Q: The target is bacterial elongation factor P, with this sequence: MVDTSDFRSGLNIIIDNEIHTILEYQQSHQGRGSAIVRVRLKRLRDGAIFERTFKSGERFPQAILERKQMQTLYRDGDDWVVMDTHTFDQIHVPVSQFGEGAKFIKDGMDVYLLYHNDEIVGAEVPEFVELAVAETDPNFRGDTASGGSKPAKLETGAVIQVPFHIEVGDVLKVNTREGTYVERVRKAGS

The starting design is a 63-residue minibinder: DDYKKYFKKFEKAFGVVLDLYKHGKVSLEKVKKALKIYKKVKKEKKKMSEEEFEEAIKLLLNV

Predicted structure:
């Protein structure tokens, strides 16, 4: 059990029998008397983000999550099939459990499953992944003095903005949480 | 007694190679190599240590 004075970003609490992650919180006063805590929450089941207001001192069960590293094997319909790297058990994980980061998943990639009381309650793509460019324009920029960008389609089908010097076959480091180009880690043909 | 636990784990790893083949993720040549490893381990499993099973799994998966 935790109360509002224990709140921090990343804390997992149970509300209405569902796990929520605290993203942000702010304590304030409301009129004469009770302090309130305004909290921005992410519901783990579906990734929904919303705000709730609680009374200062209100208590909640804490959820302690275990994060297990897995490796993707292949996609089977609307599931990724992943392998537990210690037991070699194969687990079917709905693609939706990875959220917006799912578009950056390829075969043989490290991913993480979140467990609560030995049940899968979520899945995560690594914050940074390396992906090859499948398609991008070789086109000319209008202003070469500025840091312009162009769309690039990655080997997974995801589209991100990249610098004009990026070419098909380049391997890029991508921030999966922001959906952004970080750097080129390997040039095409190397 | 202990070998049964480790052999079961090894068999799960072999199953992964077969499933990868069925889904076009590994070549027939890798499957042939994996089968040779499987047959050797199955024959010698009662004499193998945990470490030997782990090494066999790594060889099977190319880790």
């Amino acid at each position: 059990m935790v109360d509002t004075s224990d709140f921090r970003s990343g804390l997992n609490i149970i509300i209405d029998n569902e796990i929520h992650t605290i993203l942000e919180y702010q304590q304030s006063h409301q009129g004469r008397g009770s302090a309130i805590v305004r909290v921005r929450l992410k519901r783990l089941r579906d990734g929904a983000i919303f705000e709730r207001t609680f009374k200062s001192g209100e208590r909640f069960p804490q959820a302690i999550l275990e994060r297990k590293q897995m490796q993707t094997l292949y996609r089977d319909g609307d599931d990724w099939v992943v392998m537990d790297t210690h037991t070699f058990d194969q687990i079917h994980v709905p693609v939706s459990q990875f959220g917006e980061g799912a578009k950056f998943i390829k075969d043989g990639m490290d991913v993480y499953l979140l467990y609560h009381n030995d049940e899968i309650v979520g899945a995560e793509v690594p914050e940074f992944v390396e992906l090859a460019v499948a398609e991008t324009d070789p086109n000319f920029r209008g202003d070469t003095a500025s840091g312009g960008s162009k769309p690039a389609k990655l080997e997974t089908g995801a589209v991100i903005q990249v610098p004009f010097h990026i070419e098909v076959g380049d391997v890029l480091k991508v921030n999966t949480r922001e959906g952004t180009y970080v750097e080129r880690v390997r040039k095409a043909g190397s | 007694d202990d070998y049964k636990k480790y052999f079961k784990k090894f068999e799960k790893a072999f199953g992964v190679v077969l499933d990868l083949y069925k889904h076009g993720k590994v070549s027939l040549e890798k499957v042939k190599k994996a089968l040779k490893i499987y047959k050797k381990v199955k024959k010698e499993k009662k004499k193998m240590s945990e470490e030997e099973f782990e090494e066999a799994i790594k060889l099977l998966l190319n880790v």

Where do the two meet?

A: Mostly on the target's strands, where L73, Y74, M83 and F88 offer a hydrophobic surface, with H86, D89, Q90 and D107 as polar neighbors. The binder lays helix 1 across this patch, helped by the following loop and by helix 3. Every structure and every effect on binding described here is a computed prediction, not a measurement.

Q: What does L20I do in the binder's helix 1?

A: The calculation strongly disfavors it. L20 rests against target L73, whereas the isoleucine variant has no reliably predicted placement on the target. Isoleucine is the same size but branches next to the backbone, which may suit both the helix and this contact less well.

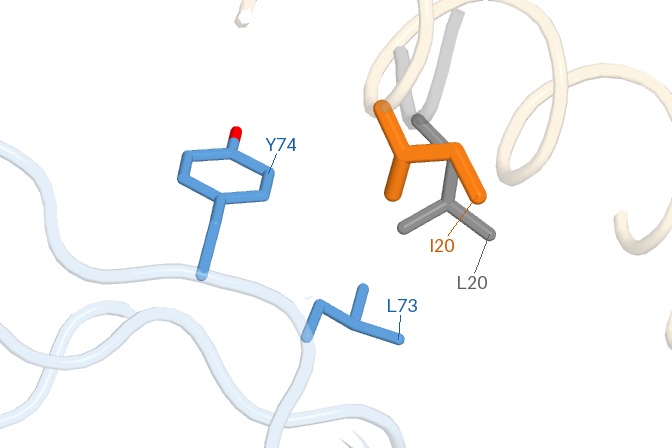
L20I beside target L73 and Y74, with the old side chain gray, the new one orange and target residues blue. Here and below, any dashes link polar atoms that lie close in one sampled model; the text counts only contacts that most of the models share.

Q: And K46E, in helix 2?

A: The calculation is essentially indifferent, so the start remains the running best. Neither lysine nor glutamate keeps in contact with the target here, which probably explains why reversing the charge matters so little.

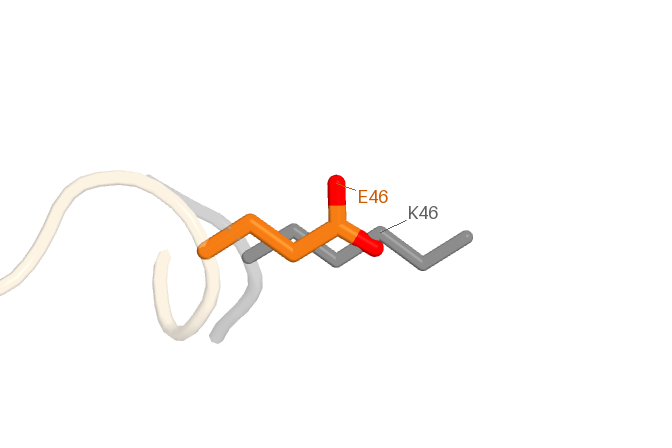
K46E, with no target residue near enough to draw.

Q: How does A13S fare in helix 1?

A: It is heavily disfavored. A13 lies against the ring of target F88, and with serine the docking becomes uncertain. A likely reason is the cost of burying a hydroxyl against a nonpolar surface.

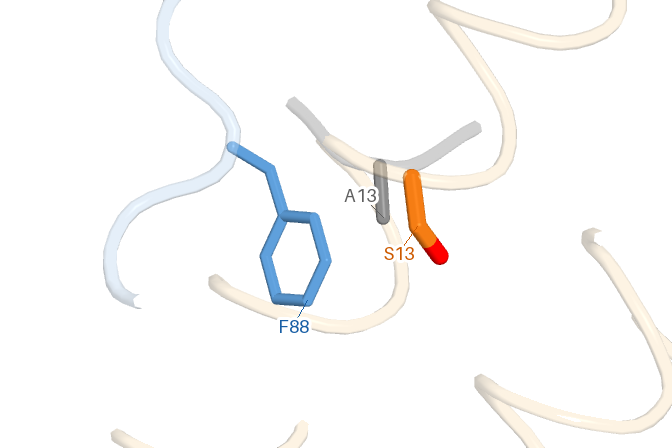
A13S with target F88.

Q: What about K25W, in the loop after helix 1?

A: It is disfavored by a wide margin. K25 touches target Y74 and D107, forming a salt bridge with the latter. Tryptophan is bulky and cannot supply that charge, which may be why no dependable complex emerges.

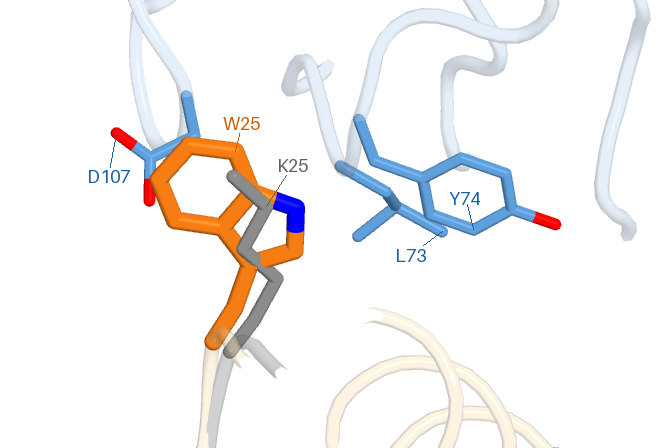
K25W near target L73, Y74 and D107.

Q: What happens with D19Q+K25W?

A: The calculation strongly disfavors the pair. Binder D19, in helix 1, hydrogen-bonds to target Q90 in the running best, but this variant cannot be placed with confidence. Since K25W alone has that effect, the result says little about glutamine at 19.

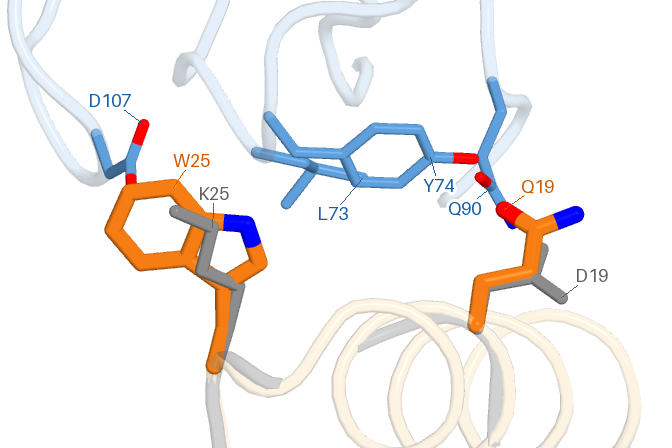
D19Q+K25W laid onto the earlier design's pose, with target L73, Y74, Q90 and D107.

Q: How about G15N, in helix 1?

A: It is favored and becomes the running best. Glycine and asparagine both only graze target Q90, so the contacts do not explain the gain. Replacing a flexible glycine may steady the helix that carries most of the interface.

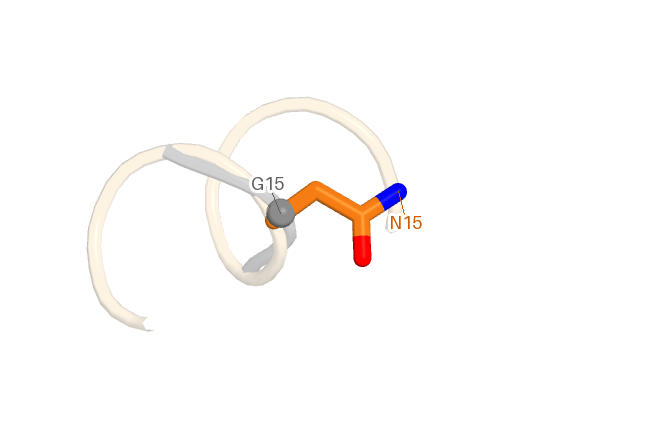
G15N, with no target residue within drawing range.

Q: What comes of H23F+L61S, in helices 1 and 3?

A: The pair is strongly disfavored. Binder H23 leans on target Y74, and binder L61 on target F88; with both replaced, the binding mode is unresolved. Serine gives up hydrophobic surface and phenylalanine gives up histidine's polar nitrogens, so either could be responsible.

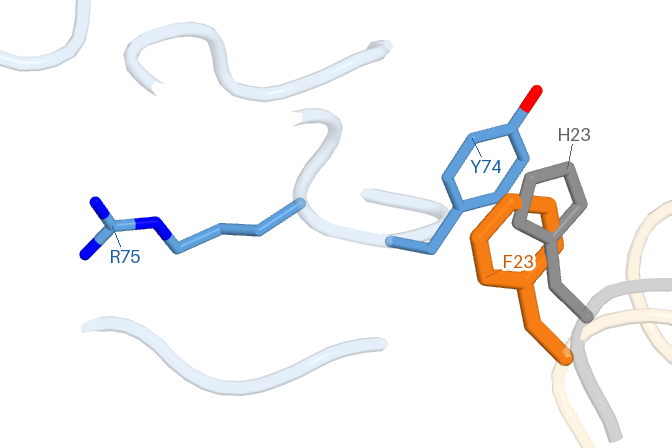
H23F with target Y74 and R75.

Q: And L18E, in helix 1?

A: The calculation disfavors it. Neither residue has a lasting contact with the target, so the interface offers no direct explanation. Leucine may support the binder's own fold in a way that a charged glutamate cannot.

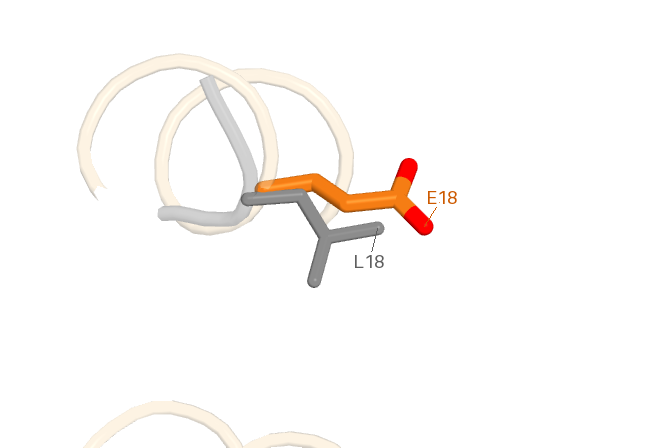
L18E, with no target residue close enough to show.

Q: What does L20V do?

A: It is disfavored, though the valine still meets target L73 as leucine does. Valine and isoleucine both branch next to the backbone and both lose ground, suggesting that this position benefits from leucine's shape or its greater ease in a helix.

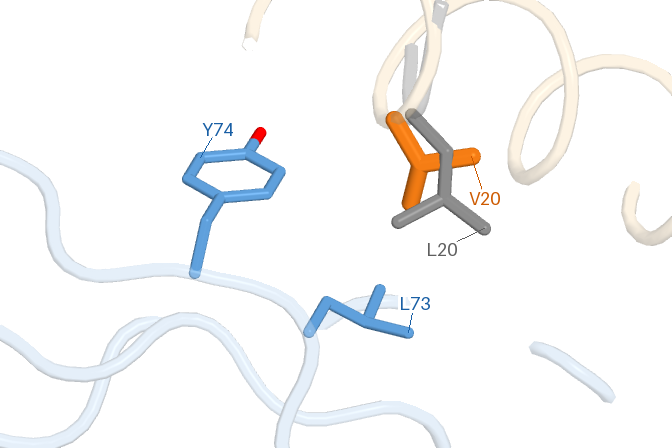
L20V beside target L73 and Y74.

Q: How does L61F fare in helix 3?

A: The calculation favors it, and it joins G15N in the running best. Both side chains sit against target F88, so the partner is unchanged. The larger, aromatic phenylalanine plausibly covers that ring more fully.

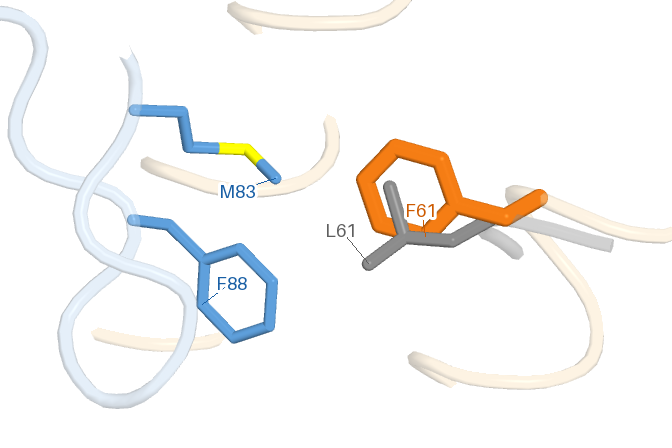
L61F with target M83 and F88.

Q: What about K58E, in the same helix?

A: That substitution is disfavored. Position 58 makes no consistent target contact before or after, which leaves the cause open. The charge reversal might upset electrostatics within the binder or toward a site that includes acidic residues.

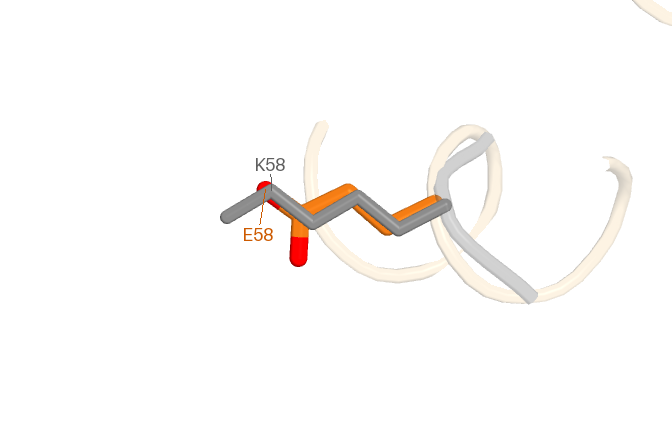
K58E, with no target residue near enough to appear.

Q: And K12I, in helix 1?

A: It is sharply disfavored. K12 lies along target F88 and forms a salt bridge with target D89, while the variant finds no convincing position. Lysine offers both a hydrocarbon stem and a charged tip, and a short, branched isoleucine presumably cannot replace that combination.

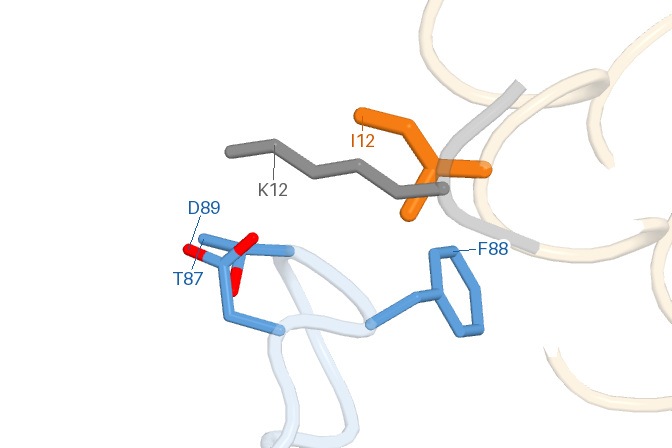
K12I near target T87, F88 and D89.

Q: What is the effect of K9S+N15P, both in helix 1?

A: The calculation heavily disfavors them. Binder K9 hydrogen-bonds to the backbone of target H86 and rests on target F88, while binder N15 skims target Q90. The variant has no trustworthy docked arrangement. Serine may be too short and proline may distort the helix, but their effects cannot be separated.

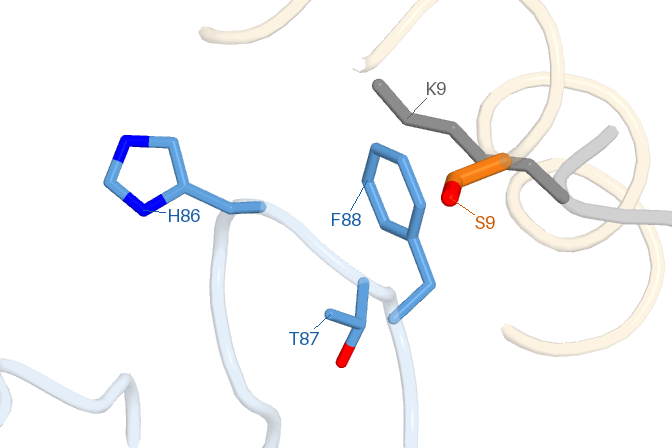
K9S with target H86, T87 and F88.

Q: How about N15M+F61G?

A: This pair is also disfavored by a large margin, and its placement is uncertain. Glycine removes the ring that meets target F88 and may loosen helix 3. That seems a likelier cause than altering the marginal contact between binder N15 and target Q90, though neither substitution appears alone.

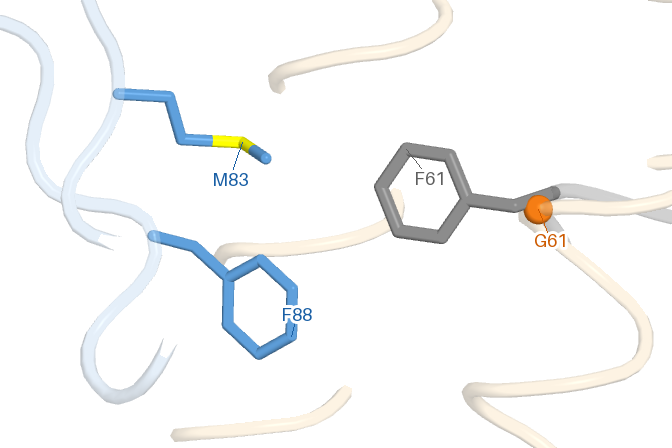
F61G beside target M83 and F88.

Q: What does K25R do in the loop?

A: The calculation disfavors it. Arginine keeps the salt bridge to target D107 but loses lysine's close packing against target Y74 and D107. Together with K25W, this suggests that the position needs lysine's slender shape as well as its charge.

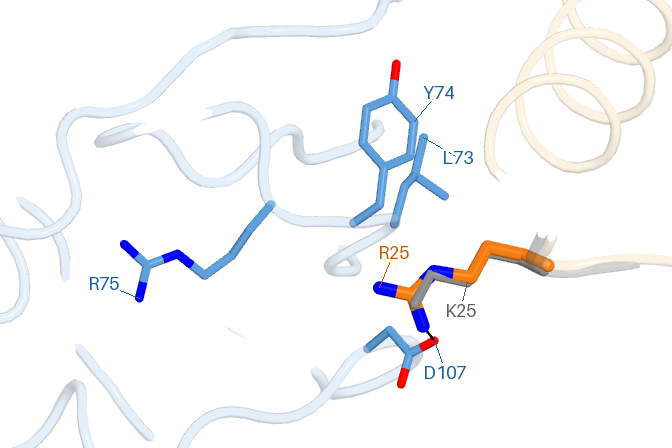
K25R near target L73, Y74, R75 and D107.

Q: And V16I+K25R?

A: It is strongly disfavored, more so than K25R alone. Binder V16, in helix 1, nestles among target L73, M83 and Q90; isoleucine keeps these and also reaches target F88. Binder R25 again retains only its salt bridge. The extra loss points to V16I, at least alongside arginine, perhaps because the added carbon crowds a snug fit. Touching more residues need not improve a design.

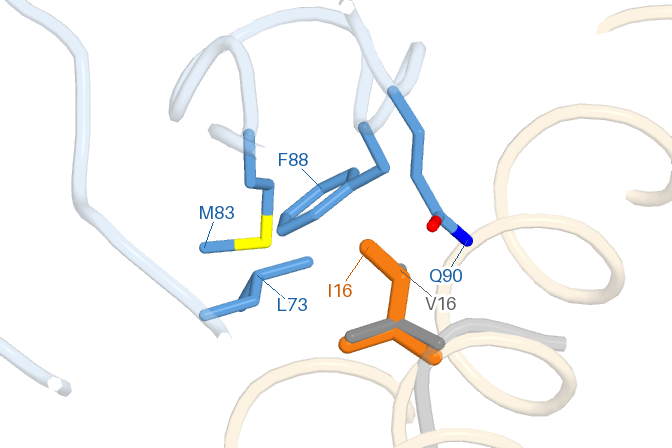
V16I among target L73, M83, F88 and Q90.

Q: What happens with D19N+L35K, in helices 1 and 2?

A: The pair is favored, and both enter the running best. Binder N19 keeps the hydrogen bond to target Q90 and now also lies against target Y74, where a neutral amide may sit more comfortably than a carboxylate. Binder position 35 has no steady target contact with either residue, but it could act through the fold or overall charge, so the credit belongs to the pair.

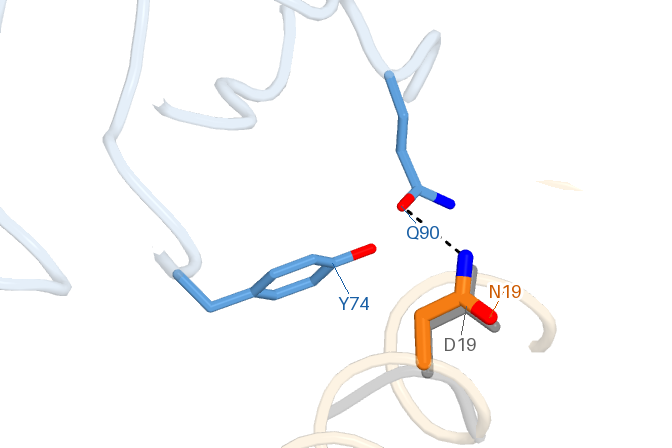
D19N with target Y74 and Q90.

Q: Which design comes out best overall?

A: The one carrying G15N+D19N+L35K+L61F, which the calculation strongly favors over the start and whose interface is confidently predicted. Its sequence is: DDYKKYFKKFEKAFNVVLNLYKHGKVSLEKVKKAKKIYKKVKKEKKKMSEEEFEEAIKLLFNV

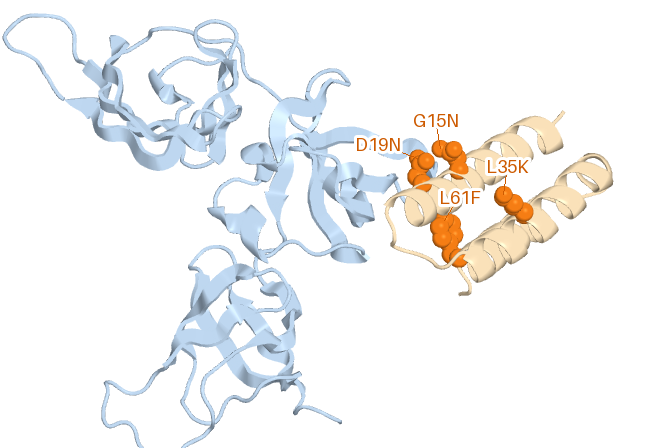
The whole final complex, with the target pale blue, the binder pale orange and the side chains that differ from the start as orange spheres.

Q: So what does this target want from a binder?

A: The predictions favor a closely fitted cover for its hydrophobic strands. Target F88 is surrounded by a small, nonpolar A13, the long stems of K9 and K12, and I57 and F61 from helix 3, with phenylalanine preferred to leucine at 61. Further along, binder V16 fits against target L73 and M83, binder L20 against target L73, and binder H23 against target Y74.

Around that patch, the favored design pairs polar groups with specific partners: binder K9 with the target's H86 backbone, K12 with target D89, N19 with target Q90, and K25 with target D107. Asparagine is also preferred to glycine at binder position 15, while the support for N19 comes only together with K35.

The predictions argue against branching next to the backbone at binder position 20, a hydroxyl at 13, isoleucine at 12, tryptophan or even arginine at 25, and probably extra bulk at 16. They also disfavor glutamate at 18 and 58, so a position without target contacts is not necessarily free to change.